The target is a cyanobacterial acyltransferase, or possibly one domain of it, and the binder is a nanobody.

Target sequence: MTLHPKVNPTRRYQLACEQMPLAVYREVAAHLQQVRGVQTELIWQQSQTFDYQQSQIGGLWIEQPVDLDATEQRYLETILAFYQERYGLWVTKDPA

Starting nanobody: QVQLVESGGALVQPGGSLRLSCAASGFPIRRYSTRWYRQAPGKEREWVAGINGVTGHLSYEDSVKGRFTISRDDARNTVYLQMNSLKPEDTAVYYCAAGLSLDARYDSDFKYWGQGTQVTVSS

The predicted pose of the binder on its target:
């Protein structure tokens, strides 16, 4: 007997933290990917002018199941809170 | 000046529906975690539903799951609580609250509160 796998709907959202360095964005991404069912992608930023203080990262995409298990949802939000306390507010990006 | 104003409370019969509104002024509600709380006479205030301001995650107290739906309208700067299949146990003053904390399990993490709106479910 063959069971078809359930399709688990997901949702995506984009976050940015203005003063967060690239190395920290990579660390955030790595931590978030340990949350079951969560995927992340760094969003690279291109600048027409060189700026030592400007991050190469324009943000972070997070994709997660709509019905992520409550324990995993809490873990995800705890990770985000940890970095918010240290690097500043996460800002959601509006769809352009 | 920063303000939250609840509205939509009414007297309804068991099984009825209501939609509560929480209109924010002075700040963009989309940047805040928001929650609905309720307090029945003689009882402690209890959490009902919430939206995490960063992840958009919706959460509900077990007794209201499947009956209540929280939502947010960024254009109107308003959070809603749609309440269906109302029971006498749902009778309470309903409050909305807003805060910036991502790990806000505690009332003290929410700095802005509305005045409340009365919901009464009775025959």

The site combines a helical face of the target, running from Gln73 to Gln84 and carrying the charged Arg74 and Glu77, with neighbouring strand and loop residues, including Arg11, Tyr13, Leu15 and Trp90. The nanobody's CDR2 loop spans strand and helix, while CDR3 lies against the helix. Numbering is sequential along each chain and follows no antibody scheme.

All structures and binding changes here are computational predictions, not experimental observations. Each mutant carries substitutions in the nanobody and is compared with its parent, the best design so far.

## Arg30Gly, Asn52Arg, Thr55Tyr

Arg30 grazes target Asp94, and Asn52 rests against target Glu77. Thr55 contacts target Tyr13 and Glu77, hydrogen-bonds to the latter and makes a backbone hydrogen bond with target Arg11. Replacing all three sends computed binding down. No reliable pose emerges, perhaps because the larger side chains crowd CDR2.

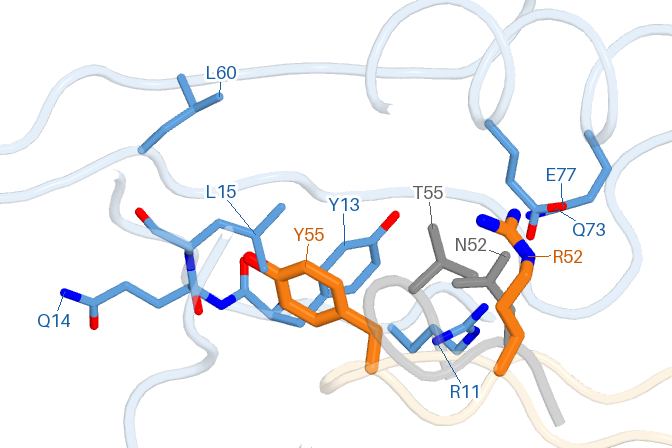
Thr55Tyr and Asn52Arg overlaid on the parent's pose near target Arg11, Tyr13 and Glu77, with old side chains gray, new ones orange and target residues blue. The close-ups each come from a single predicted structure, whose polar contacts are dashed; some don't hold up in repeat predictions, and the text doesn't count them.

## Asn52Lys, Thr55Gln, Leu102Ser

The same two CDR2 positions change along with Leu102, which lies against target Leu80, Ala81 and Gln84. The modelled interface deteriorates, and the nanobody cannot be placed confidently. Disturbed polar contacts or lost hydrophobic surface could be responsible.

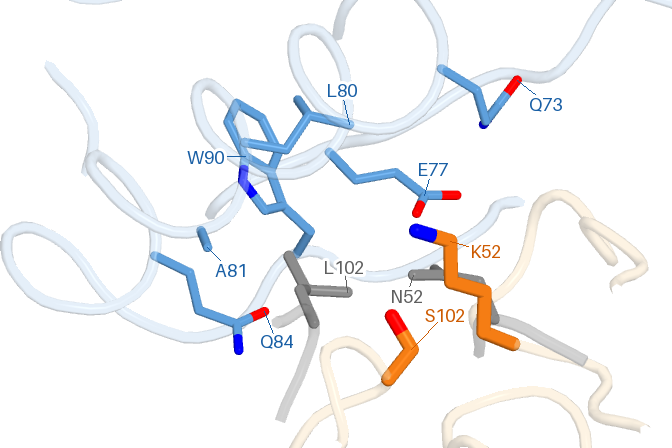
Leu102Ser and Asn52Lys overlaid on the parent's pose near target Glu77, Leu80 and Ala81.

## Thr55Tyr, Gly56Asn, Leu100Gly

Alongside the hydrogen-bonding Thr55, this mutant replaces Gly56 and Leu100, which only brush target Arg11 and Gln84 respectively. Computed binding goes down, with no dependable pose. Loss of Thr55 is common to the mutants so far, making it a suspect, though none isolates it.

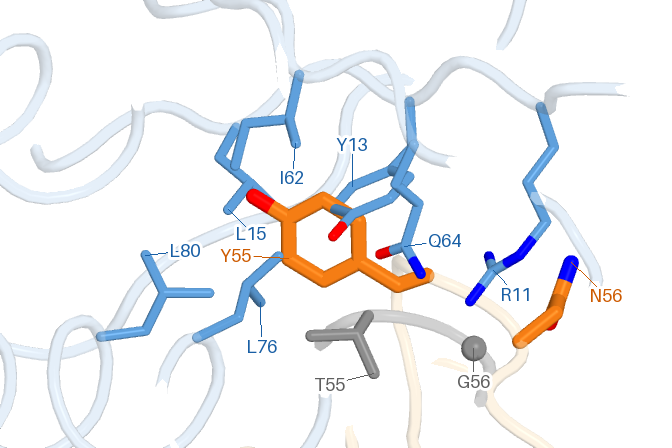
Thr55Tyr and Gly56Asn overlaid on the parent's pose near target Arg11 and Tyr13.

## Leu102Val

The leucine facing target Leu80, Ala81 and Gln84 is shortened by one carbon. The modelled interface improves, and this mutant becomes the parent. Val102 sits against target Glu77 and Ala81, while binder Leu100 gains a backbone hydrogen bond to target Gln84. A compact hydrophobic group may let CDR3 settle more comfortably on the helix.

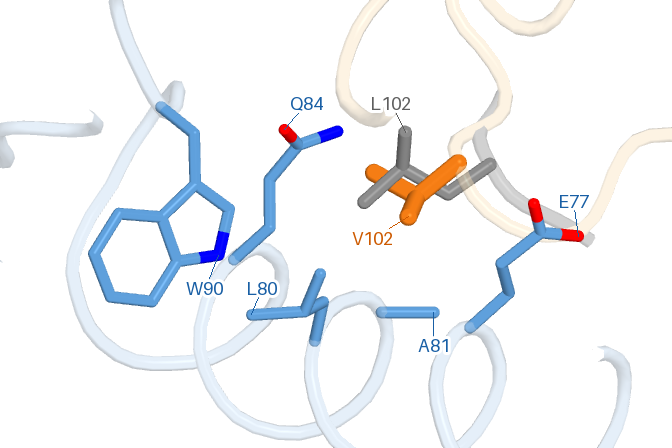
Leu102Val beside target Glu77, Leu80, Ala81 and Gln84.

## His57Ser, Tyr106Trp

His57 leans on target Gln73, whereas Tyr106 has no consistent target contact. Computed binding is essentially unchanged, so neither substitution is kept. Ser57 still touches Gln73 and adds a hydrogen bond to target Glu77. Such a bond may bring little net gain, since both partners must give up interactions with water.

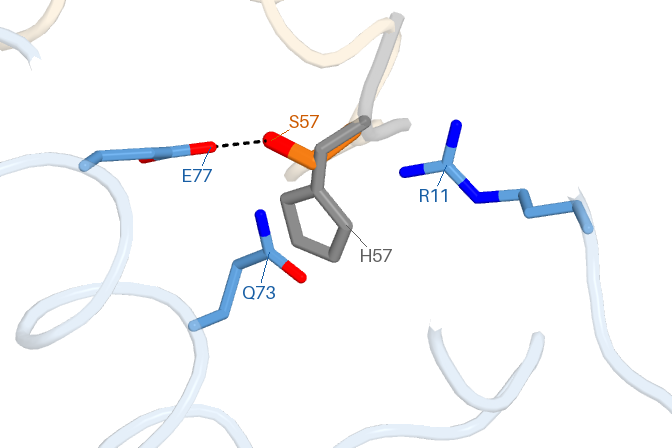
His57Ser with target Arg11, Gln73 and Glu77.

## Asn52Lys, Gly56Gln

In the current parent, Asn52 hydrogen-bonds to target Glu77, and Gly56 skims target Arg11. Lengthening both makes the modelled interface deteriorate sharply, leaving no trustworthy pose. Lysine could in principle pair with glutamate, but fit may matter more than charge here.

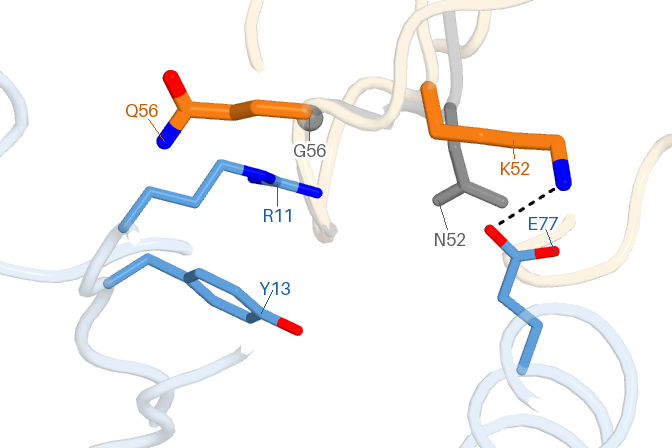
Asn52Lys and Gly56Gln near target Arg11, Tyr13 and Glu77.

## Asn52Gln

This substitution keeps the amide that bonds to target Glu77 but adds a methylene beneath it. Computed binding goes down steeply, and the pose becomes uncertain. With nothing else altered, the likely explanation is that this position needs asparagine's exact reach.

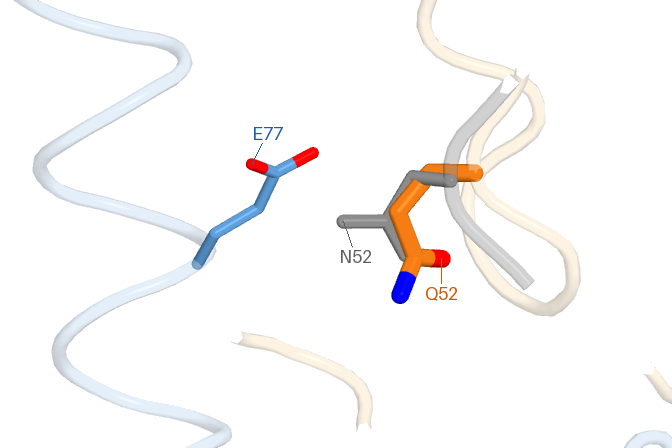
Asn52Gln beside target Glu77.

## Ser33Thr, Arg105Tyr

Ser33 in CDR1 makes no lasting target contact, while Arg105 in CDR3 holds its positive charge near target Arg74. The modelled interface improves greatly, and both substitutions pass into the parent.

Tyr105 lies against Arg74, plausibly replacing repulsion with a favorable contact between ring and arginine. Thr33 stays off the target. Binder Arg31 now meets target Leu89, and binder Asp103 meets target Glu77 and Thr78, although the Leu100 backbone bond is lost. This mutant alone cannot divide the credit between its substitutions.

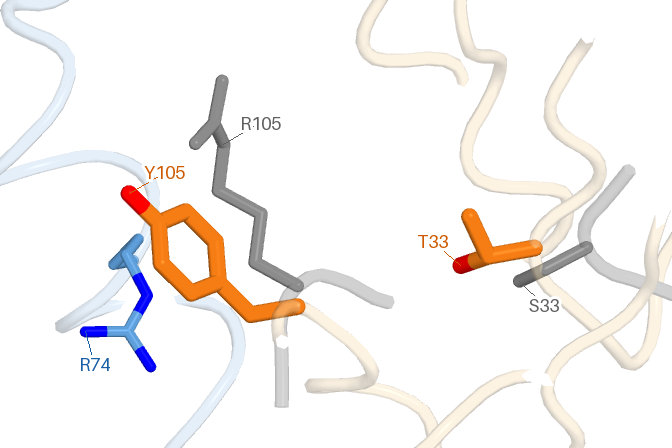
Arg105Tyr and Ser33Thr, with target Arg74.

## Val54Ala, Thr55Arg, Tyr105Leu

Val54 touches target Leu15, Thr55 bridges target Arg11, Tyr13 and Glu77, and Tyr105 covers target Arg74. With all three replaced, computed binding goes far down. No pose is convincing, and the damage could arise in either loop or both.

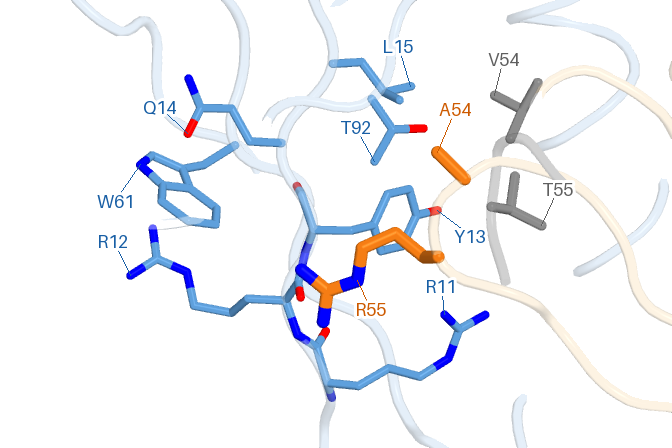
Thr55Arg and Val54Ala overlaid on the parent's pose near target Arg11, Tyr13 and Leu15.

## Val102Tyr

Tyrosine replaces a valine that now nestles among target Glu77, Leu80, Ala81 and Gln84. The modelled interface deteriorates severely, with no reliable placement. The ring is probably too large for this space, consistent with valine outperforming leucine.

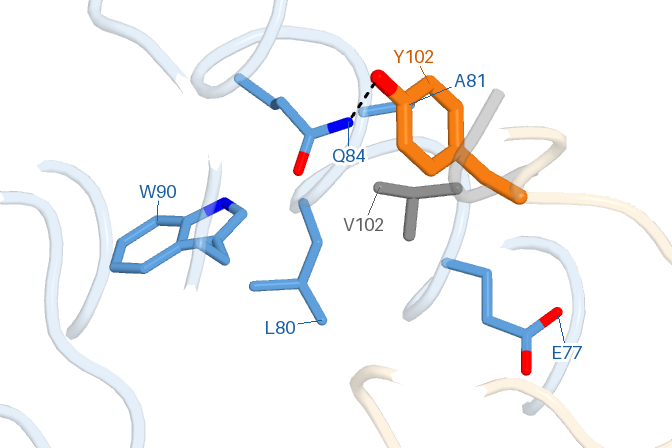
Val102Tyr among target Glu77, Leu80, Ala81 and Gln84.

## Gly53Ser

Gly53 in CDR2, which only grazes target Thr92, acquires a small polar side chain. Computed binding goes down. Ser53 makes the same marginal contact, and binder Val102 loses touch with target Gln84. A subtle shift in the loops is possible, but the contacts give no clear cause.

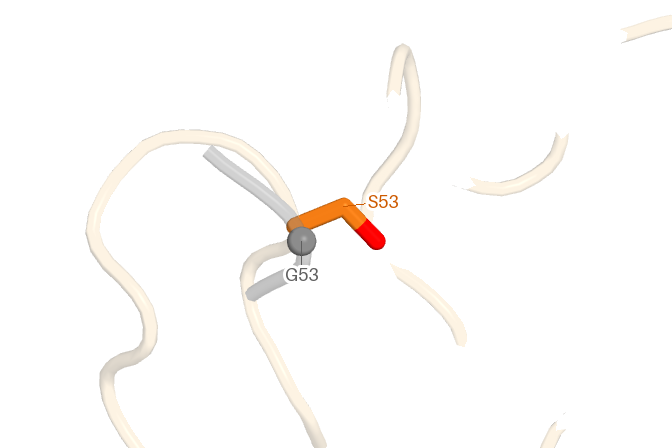
Gly53Ser, with no target residue near enough to draw.

## Thr55Val, Gly56Leu

Thr55, hydrogen-bonded to target Glu77, trades its hydroxyl for a methyl, and Gly56, at the edge of target Arg11, becomes leucine. The modelled interface deteriorates heavily, and no firm pose remains. Valine keeps threonine's shape, so the missing hydroxyl is a plausible cause, though it is not tested separately.

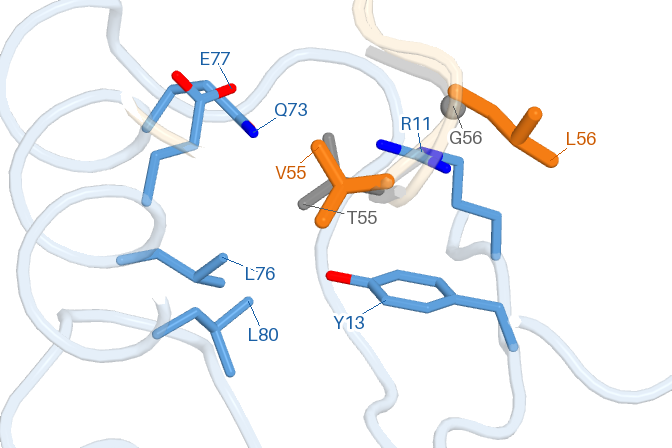
Thr55Val and Gly56Leu near target Arg11, Tyr13 and Glu77.

## Gly53Ser, Gly56Leu, Asp107Glu

The two glycines lightly touch target Thr92 and Arg11 respectively, and Asp107 in CDR3 has no stable target contact. Computed binding goes up, and all three substitutions are carried forward.

Leu56 rests on Thr92, and binder Val54 gains a backbone hydrogen bond to that same target residue. Ser53 remains marginal and Glu107 stays clear. Since Gly53Ser alone is unfavorable, leucine is the likeliest contributor, perhaps by steadying CDR2 against the strand. That also points suspicion at Thr55Val in the previous mutant.

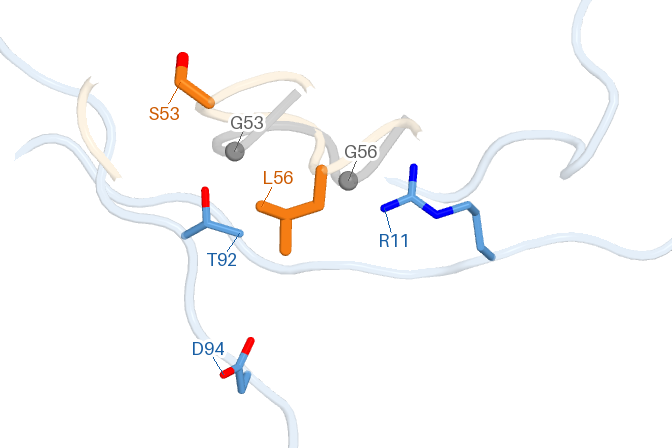
Gly56Leu and Gly53Ser near target Arg11, Thr92 and Asp94.

## Asn52Thr, Tyr106Leu

Asn52 bonds to target Glu77, while Tyr106 just reaches target Arg74. This pair takes computed binding down substantially. Thr52 still touches Glu77 but without the hydrogen bond, and Leu106 has no persistent contact. Binder Val54 loses its bond to target Thr92, and binder Thr55 its packing against Glu77, suggesting that Asn52 helps position the whole loop.

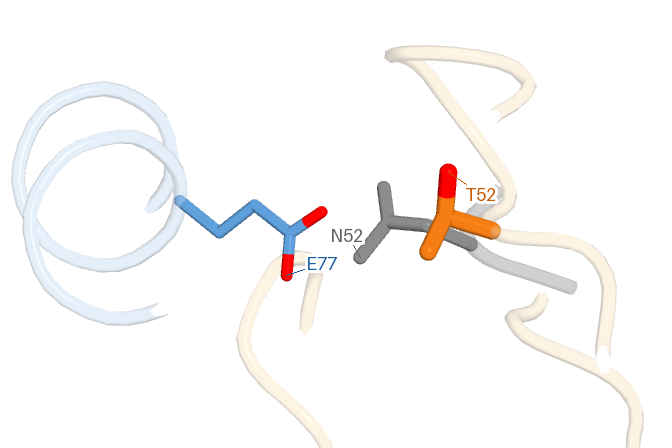
Asn52Thr next to target Glu77.

## Asp103Ala

Asp103 in CDR3 sits against target Glu77, Thr78 and Ala81 and hydrogen-bonds to Thr78. When it is trimmed to alanine, the modelled interface deteriorates. Ala103 scarcely reaches those residues and cannot form the bond. The carboxylate appears useful despite the target's nearby negative charge.

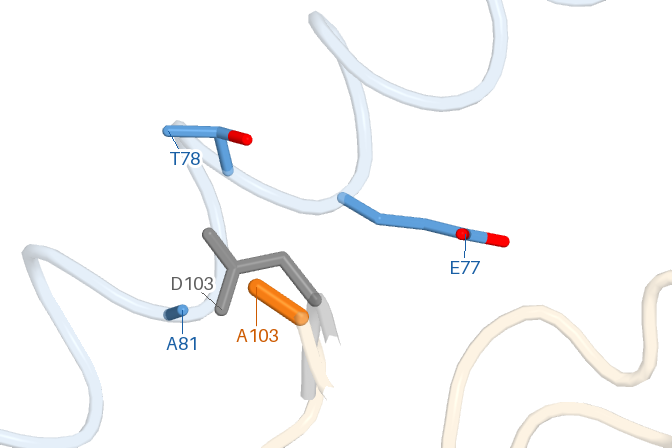
Asp103Ala facing target Glu77, Thr78 and Ala81.

## Asn52His, Leu100Phe, Tyr105Glu

Asn52 bonds to target Glu77, Leu100 brushes target Gln84, and Tyr105 lies on target Arg74. Computed binding goes down markedly, without a credible pose. Any attraction between Glu105 and the arginine apparently fails to offset the disruption, which may again centre on position 52.

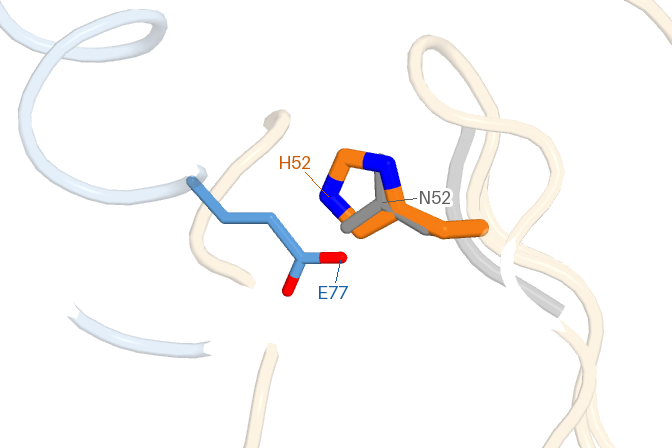
Asn52His beside target Glu77.

## Tyr105Arg

The tyrosine against target Arg74 reverts to the starting arginine. The modelled interface deteriorates. Arg105 still contacts Arg74 but brings like charges together. Binder Arg31 leaves target Leu89, and binder Asp103 loses its packing with target Glu77 and its bond to target Thr78. Because Thr33 is retained, this supports a benefit from Tyr105 itself.

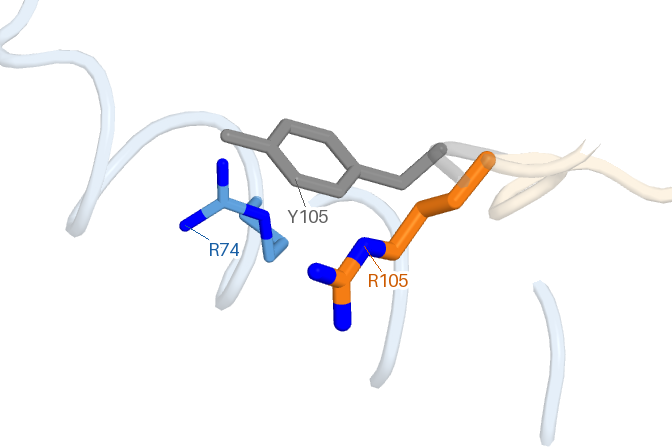
Tyr105Arg opposite target Arg74.

## Leu56Val

The leucine resting on target Thr92 becomes a shorter, beta-branched residue. Computed binding goes down sharply. Val56 merely grazes target Arg11, binder Val54 loses its bond to Thr92, and binder Val102 parts from target Gln84. Hydrophobicity alone seems insufficient here without leucine's reach and shape.

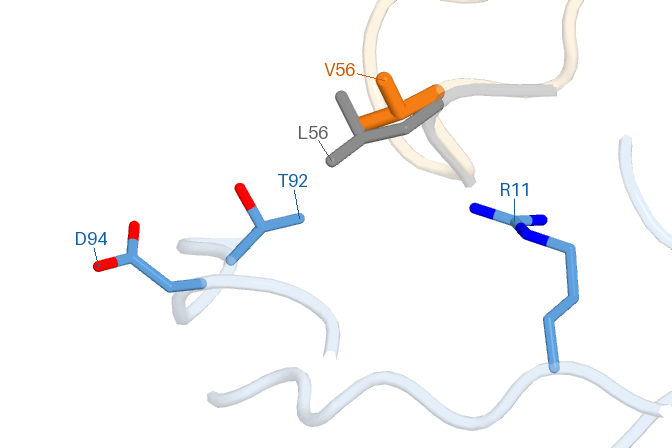
Leu56Val near target Arg11, Thr92 and Asp94.

## The best design

The best design is the Gly53Ser, Gly56Leu, Asp107Glu mutant, which inherits Leu102Val, Ser33Thr and Arg105Tyr. Its computed binding is far above that of the starting nanobody, and its interface is predicted with confidence.

Final nanobody: QVQLVESGGALVQPGGSLRLSCAASGFPIRRYTTRWYRQAPGKEREWVAGINSVTLHLSYEDSVKGRFTISRDDARNTVYLQMNSLKPEDTAVYYCAAGLSVDAYYESDFKYWGQGTQVTVSS

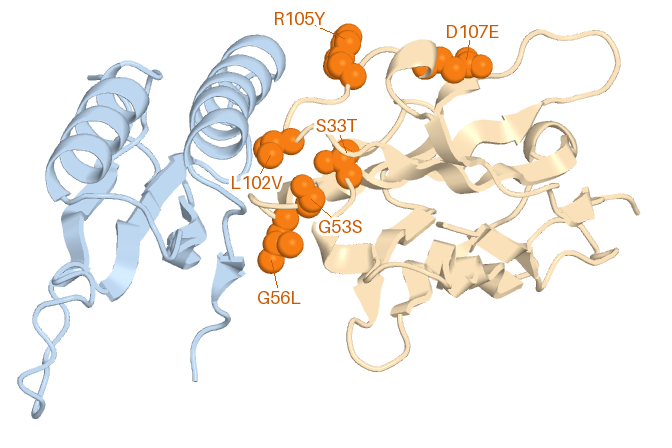
The final complex, with the target pale blue, the binder pale orange and side chains that differ from the start as orange spheres.

## What this target wants from a binder

In CDR2, the predictions favor short hydrogen-bond donors around target Glu77: asparagine at binder position 52 and threonine at 55. Every mutant replacing either fares worse, although only position 52 is tested alone. Beside them, binder Val54 covers target Leu15 and Trp90, and leucine at 56 reaches target Thr92.

In CDR3, they favor a compact hydrophobic residue at 102 against the helix, aspartate at 103 to bond with target Thr78, and tyrosine at 105 against target Arg74. They argue against lengthening residue 52, removing the hydroxyl at 55, shortening 56 to valine, putting a bulky ring at 102 or placing a positive charge at 105.